# Designing a minibinder against an SRPBCC domain protein

An isoleucine near the end of a helix marks this site on the target, an SRPBCC domain-containing protein from Ignavibacteria. Around it lie aromatic and leucine side chains, bordered by polar loops.

Target sequence: MKITKPHRISRTYKQKIKAKPSLVFPLLCPNREVDWVNGWLPEEIISNSGLAELDCVFTTTNDKGKAFWIVTKYEPENFMLEIAKIVPDYYLSNIRISINDNQDNGSDLSVTYQLTSLSKNGNKKVDEFTEEYYKDFMEAWERELNYFLITGHKKEDK

Starting 65-residue binder: MKVYRLPYIEDEELERIYEEAKRLRGDPEALREYLERQLGTSLEALGYDDPEQYFEALEFVYNML

Here is the predicted structure of the unmutated complex.
């Protein structure tokens, strides 16, 4: 048994989304994100509904390896969800999303990523998750979601 | 989930719709009627009770992307 102090970072971004929470929350789903997130295509989604739900498991693979994901909290009535992402031998990410009505027919999304390193190589990945990187990541997400909600189709990057 | 697909607007239509909607901003009923005709649904179904608020969202998308 090995005991180590955590190599961990947590970053929060608040997004302004131009639709009410009831329209936004269903799109925060591995199946639905295929329609609006550039480069997003899960290999497998394991759920009773085929959509996000408590204990929904999904897998992704990119040029940096395979990731395993599980929905650990799913409260549509409160517009809250949490997802654990595991990148074996690198890091584990806890993702927390909550949505509040902003009274202008829009939504304020609080998106938190917390990364915990699982190895020396994972330490590098966690360190590369800078505030600037996270802001750019969250701004792209914000643009893509807003574009989809207004136009009904994905904003293609070229 | 039936509320799964949103009204579809081609990028070329987005500019046309935005420019005409911008022209109609001084007339909320004309703006609402125009937008709902273009979208094929009520603004209420999209969560808007004020056509100006929908216009601001449309403008936001048109200008940032």
């Amino acid at each position: 048994m090995k005991i180590t102090k955590p190599h961990r970072i947590s970053r929060t971004y608040k997004q302004k989304i131009k639709a009410k929470p009831s329209l936004v929350f269903p799109l925060l789903c591995p199946n639905r994100e295929v329609d609006w997130v550039n480069g997003w295509l899960p290999e497998e989604i394991i759920s009773n509904s085929g959509l996000a739900e408590l204990d929904c498991v999904f897998t992704t693979t990119n040029d940096k390896g395979k990731a395993f994901w599980i929905v650990t909290k799913y409260e549509p009535e409160n517009f809250m969800l949490e997802i654990a992402k595991i990148v074996p031998d690198y890091y584990l990410s806890n993702i927390r999303i909550s949505i509040n009505d902003n009274q202008d027919n829009g939504s304020d999304l609080s998106v938190t990523y917390q990364l915990t390193s699982l190895s020396k190589n994972g330490n590098k990945k966690v360190d590369e998750f800078t505030e600037e990187y996270y802001k750019d990541f969250m701004e792209a997400w914000e643009r893509e979601l807003n574009y989809f909600l207004i136009t009904g189709h994905k904003k293609e990057d070229k | 989930m039936k509320v799964y697909r949103l009204p579809y607007i081609e990028d070329e239509e987005l500019e046309r719709i935005y420019e005409e909607a911008k022209r109609l901003r001084g007339d909320p009923e004309a703006l609402r009627e125009y937008l709902e005709r273009q979208l094929g649904t009520s603004l209420e179904a999209l969560g808007y009770d004020d056509p100006e608020q929908y216009f601001e969202a449309l403008e936001f998308v048109y200008n940032m992307l």

All structures and effects on binding here were a model's plausible predictions, not measurements. Each candidate was made from the best design so far; swapped residues are always the binder's, and their contact partners the target's.

## Helix 3 and the N-terminal loop

The first candidate put aspartate in place of Gly47, lysine in place of Gln53 and proline in place of Ala57. The loop glycine had grazed target Lys20 and Asn105; in helix 3, Gln53 had hydrogen-bonded to Asn105, and Ala57 had rested against Lys18 and Ile150. Introducing the swaps decreased predicted affinity, and no reliable pose emerged. Proline may have disrupted the helix, though its effect was not isolated.

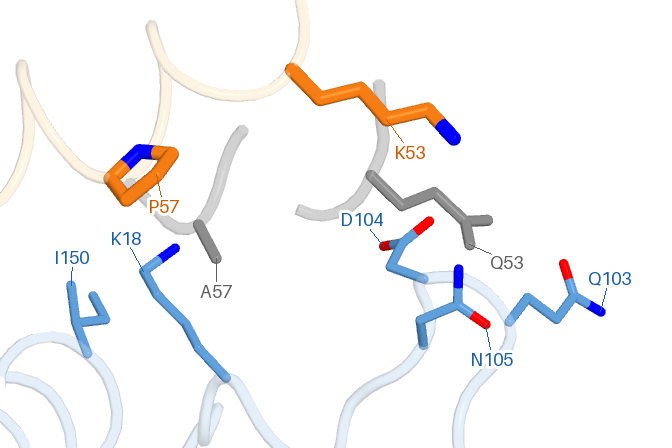
Proline in place of Ala57 and lysine in place of Gln53 near target Lys18, Asn105 and Ile150, with old side chains gray, new ones orange and target residues blue. The close-ups each come from a single predicted structure, whose polar contacts are dashed; the text counts only contacts that most of the models share.

Next came asparagine in place of Glu10, a loop residue that had brushed target His153. The variant was predicted to bind tighter and was carried forward. Asn10 also only brushed His153, while binder Leu6 gained contact with target Gly152, and binder Pro7 and Asp11 lost hydrogen bonds. These contacts did not explain the gain.

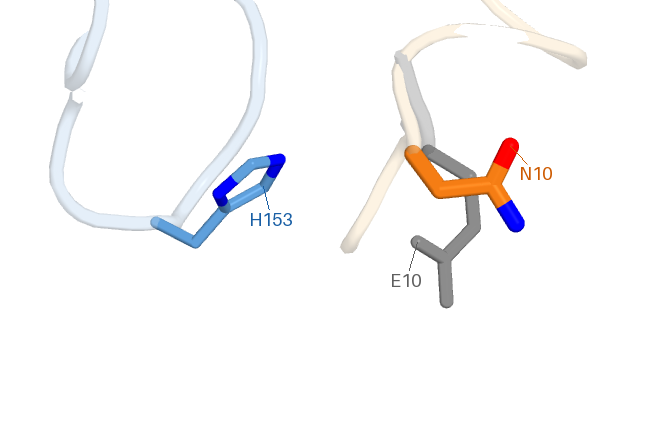
Asparagine in place of Glu10, beside target His153.

Asparagine in place of Gln53 shortened the side chain that had hydrogen-bonded to target Asn105. The modelled interaction was essentially undisturbed, and glutamine stayed. Asn53 kept the packing but lost the bond; a new one from binder Gly47's backbone to Asn105 may have compensated.

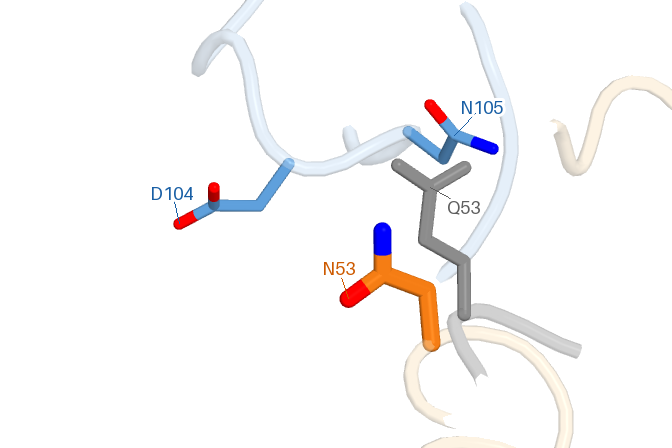
Asparagine in place of Gln53, near target Asp104 and Asn105.

Tyrosine in place of Leu6 came with arginine in place of Tyr8. Leu6 had nestled against target Phe148, Leu149 and Gly152, and Tyr8 against His153. Compared with the best design so far, the variant ranked about equally for predicted binding and was set aside. Tyr6 contacted Leu23, Leu27, Phe148 and Leu149 and hydrogen-bonded to Leu23's backbone, while Arg8 only skimmed Thr151 and Gly152. Wider contact at position 6 brought no evident net benefit here.

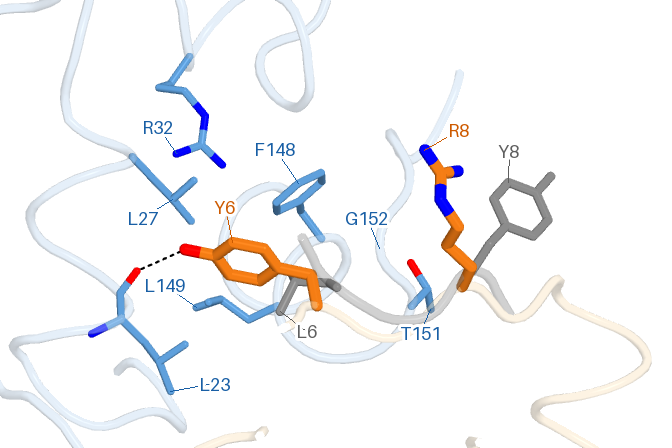
Tyrosine in place of Leu6 and arginine in place of Tyr8, with target Leu23, Leu27, Phe148, Leu149 and Thr151.

In helix 3, valine went in place of both Tyr54 and Ala57. Both had leaned on target Ile150, and Ala57 also on Lys18. Introducing the pair greatly decreased predicted affinity and left no dependable pose. Valine's branched side chain suits helices poorly, and it might have left a gap at 54 or crowded 57.

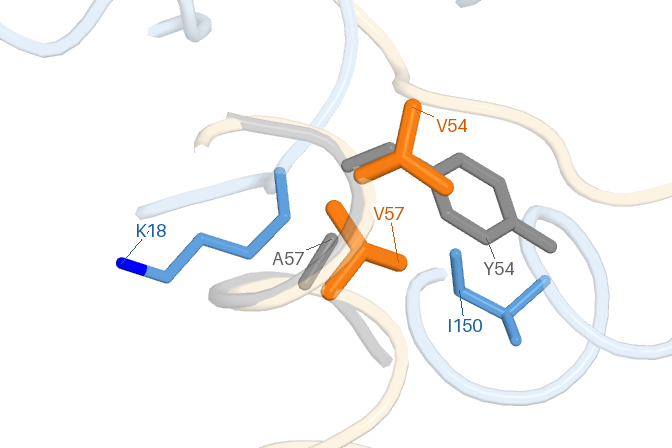
Valine in place of Tyr54 and Ala57, laid onto the earlier pose near target Lys18 and Ile150.

Another candidate combined tyrosine in place of Leu6, phenylalanine in place of Tyr54 and aspartate in place of Phe60. Leu6 had touched target Phe148, Leu149 and Gly152; Tyr54, Ile150; and Phe60, Lys18 and Asn146. The variant bound tighter in the model, and all three swaps were kept.

Tyr6 again reached the hydrophobic patch and Leu23's backbone, Phe54 stayed on Ile150, and Asp60 formed a salt bridge with Lys18. Binder Pro7 and Leu14 also gained packing. Pairing the lysine with a negative charge plausibly helped, but no swap could be credited alone.

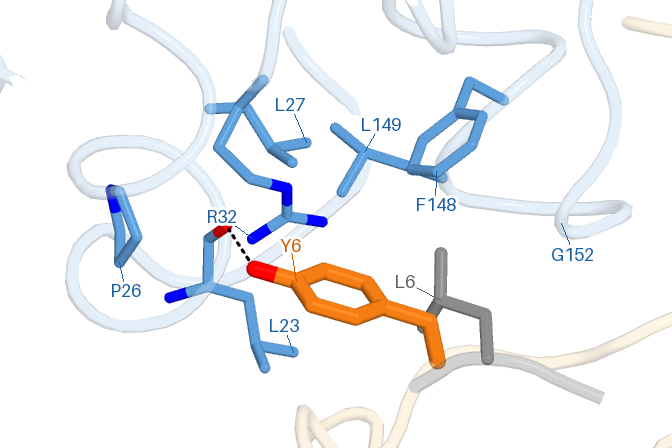
Tyrosine in place of Leu6, among target Leu23, Leu27, Phe148 and Leu149.

## The approach to helix 3

Lysine in place of Ala45 altered a loop residue in glancing contact with target Leu23. The swap undermined the predicted interaction and was dropped. Lys45 touched Leu23 just as lightly, while binder Leu14 lost contact with target Tyr147. Nothing local explained the decline.

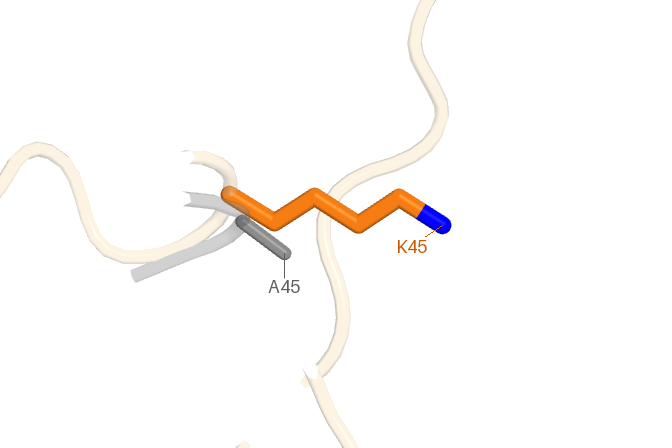
Lysine in place of Ala45, with no target residue close enough to draw.

Glutamate in place of Tyr48 was paired with alanine in place of Phe54. Tyr48 had hydrogen-bonded to target Lys18's backbone and lain against Asn105, while Phe54 had covered Ile150. The variant ranked far below the best design so far for predicted binding and could not be placed reliably. Losing two rings probably removed packing at the interface or within the binder.

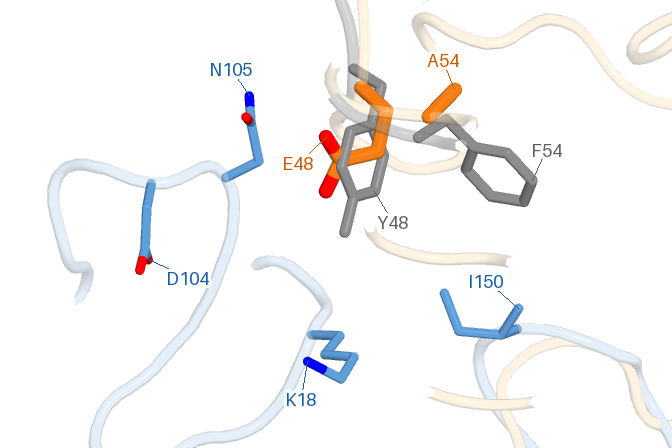
Glutamate in place of Tyr48 and alanine in place of Phe54, laid onto the earlier pose near target Lys18, Asn105 and Ile150.

## The loop beside target Thr151

Arginine in place of Tyr8 was then tried alone, removing a ring that by now both touched and hydrogen-bonded to target His153. Introducing it increased predicted affinity, and it was retained. Arg8 merely grazed Thr151, so direct contacts offered no explanation. The swap had earlier belonged to a neutral pair, suggesting that its surroundings mattered.

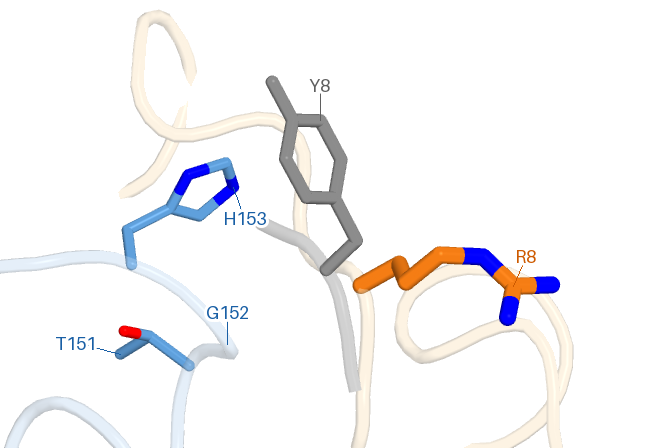
Arginine in place of Tyr8, near target Thr151, Gly152 and His153.

Glutamine in place of Pro7 came with valine in place of Arg8. The proline had lain along target Leu149 through Gly152, whereas the arginine had scarcely reached Thr151. The variant was predicted to bind far more weakly, with no trustworthy pose. Losing proline's rigidity and packing was a likely cause, although valine may have contributed.

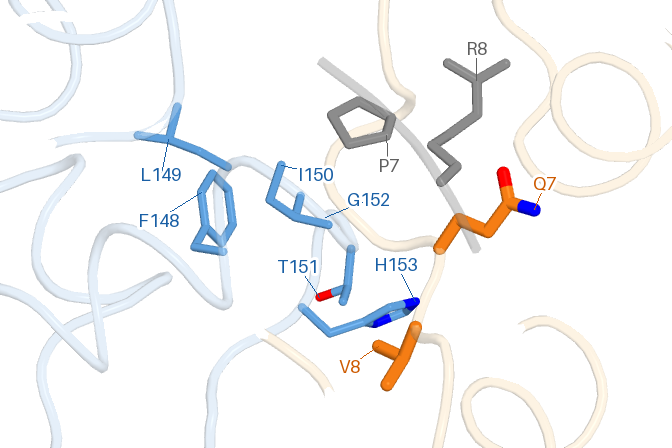
Glutamine in place of Pro7 and valine in place of Arg8, laid onto the earlier pose along target Phe148 through His153.

## Around target Leu23 and the flanking loops

Glutamate in place of Leu46 changed a loop residue that had only brushed target Leu23. The swap severely undermined the modelled interaction, leaving the pose uncertain. Leucine may have supported the binder's own fold in a way a charged side chain could not.

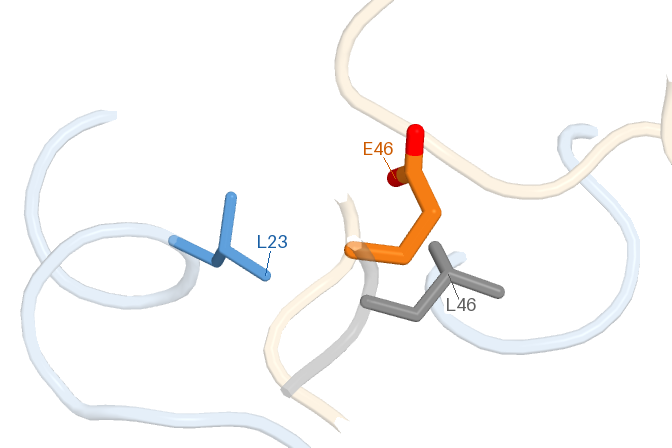
Glutamate in place of Leu46, near target Leu23.

Glutamate in place of Arg16 accompanied lysine in place of Ala45. Arg16, in helix 1, had made no lasting target contact, and Ala45 had skimmed Leu23. The variant ranked higher for predicted binding and became the best design so far. Neither new residue added contacts, but binder Arg5 gained a hydrogen bond to target Ser22's backbone, and binder Gln53 settled against Asn105; binder Tyr4 and Ala57 lost some packing. Lys45 alone had hurt an earlier design, so the benefit perhaps arose indirectly from Glu16 or the combination.

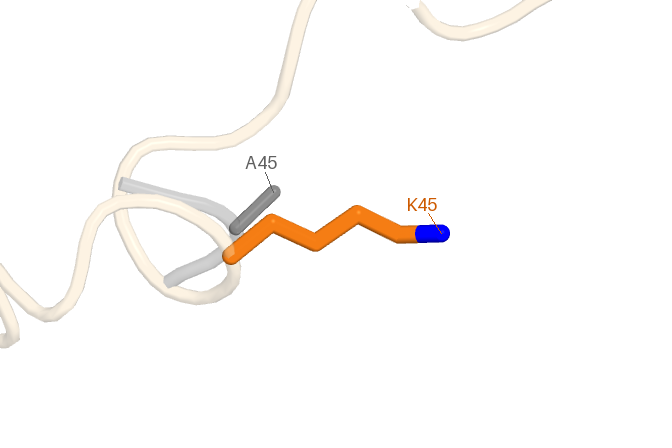
Lysine in place of Ala45, with no target residue within drawing range.

Alanine in place of Ile9 trimmed a loop residue that had pressed on target Thr151 and hydrogen-bonded through its backbone to Thr151 and His153. Introducing it sharply decreased predicted affinity. The pose shifted, Ala9 lay against His153, and binder Arg5 and Tyr6 lost their bonds to the target backbone. Isoleucine's bulk probably held the loop in register.

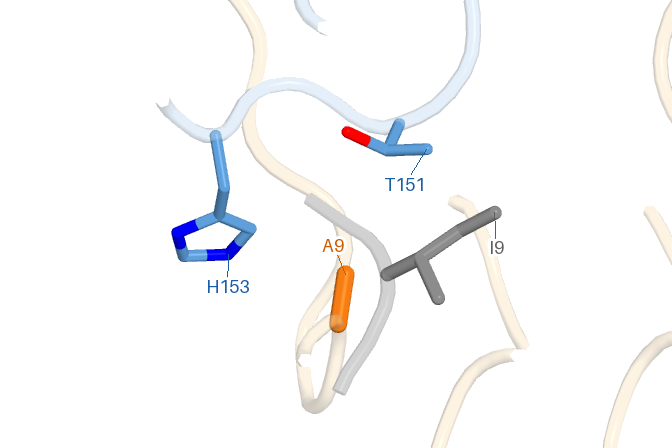
Alanine in place of Ile9 near target Thr151 and His153, with the old binder laid onto the new pose.

Glutamine in place of Gly47 added a side chain where the binder's backbone had hydrogen-bonded to target Asn105. The variant was expected to bind far more weakly and had no convincing pose. This loop may have needed glycine's small size or unusual backbone angles, consistent with the earlier loss involving aspartate here.

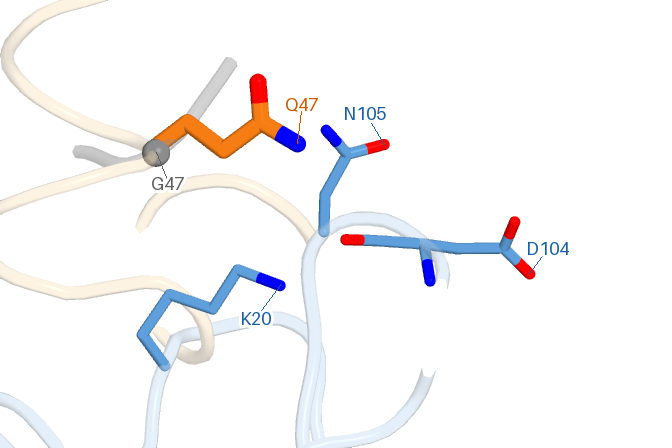
Glutamine in place of Gly47, laid onto the earlier pose near target Lys20, Asp104 and Asn105.

Serine in place of Arg5 came with tyrosine in place of Phe54. Arg5 had bonded to target Ser22's backbone and lain against Leu23; Phe54 had rested on Ile150. The swaps greatly undermined the predicted interaction. Ser5 made no stable contact, while Tyr54 kept its packing and added a hydrogen bond to Ile150's backbone. Losing arginine's reach seemed the likelier cause, though the swaps were not separated.

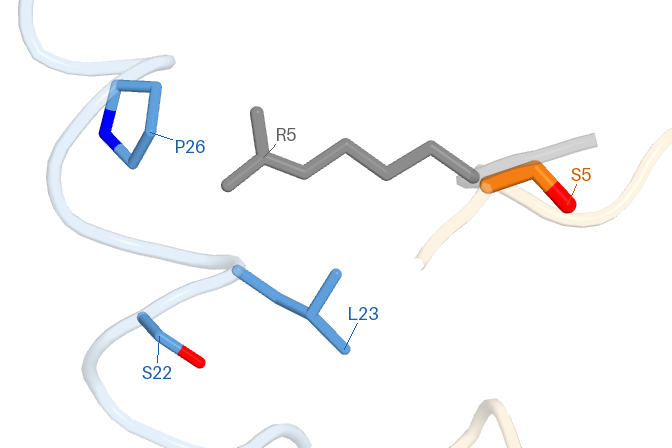
Serine in place of Arg5, near target Ser22, Leu23 and Pro26.

Isoleucine in place of Leu39, in helix 2, joined methionine in place of Leu46 and alanine in place of Gln53. The leucines had grazed target Ile150 and Leu23 respectively, and Gln53 had bonded to Asn105. The variant ranked about equally for predicted binding and was not adopted. Ile39 made no steady contact, Met46 brushed Lys20, Leu23, Asn105 and Leu149, and Ala53 lost the hydrogen bond. Methionine presumably preserved the hydrophobic character that glutamate had removed.

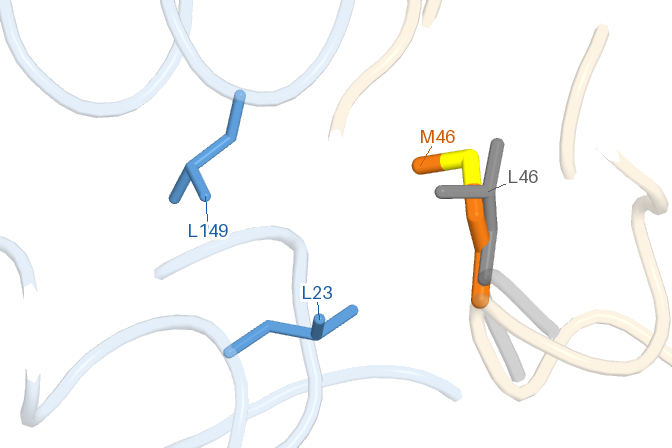
Methionine in place of Leu46, near target Leu23 and Leu149.

## The whole interface

The best design overall was the candidate that introduced Glu16 and Lys45, which also carried Tyr6, Arg8, Asn10, Phe54 and Asp60. It ranked far above the start for predicted binding, with a confidently modelled interface.

Final sequence: MKVYRYPRINDEELEEIYEEAKRLRGDPEALREYLERQLGTSLEKLGYDDPEQFFEALEDVYNML

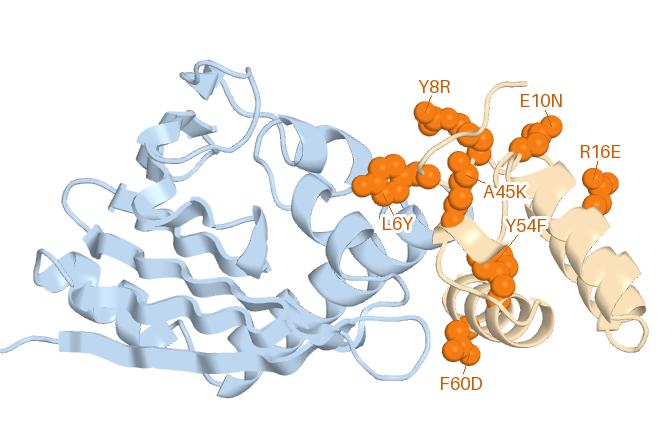
The final complex, with the target pale blue, the binder pale orange and side chains that differ from the start as orange spheres.

The predictions favored hydrophobic cover for target Ile150 and Tyr147, supplied by binder Leu14, Phe54, Ala57, Leu58, Val61 and Leu65. At the polar edge, the favored design paired an acid at binder position 60 with target Lys18 and bonded Tyr48 to that lysine's backbone. Its N-terminal loop offered a long arginine at 5, a tyrosine at 6 for the patch around target Leu23, a rigid proline at 7 and a bulky isoleucine at 9 against target Thr151.

The predictions also favored a hydrophobic residue at binder position 46 and glycine at 47, while position 53 tolerated losing its hydrogen bond. They argued most directly against shrinking Ile9, putting an acid at 46 or enlarging Gly47. With less certainty, since those swaps came in combinations, they disfavored shortening Arg5, replacing Pro7, removing the rings at 48 and 54, and placing proline or valine at 57.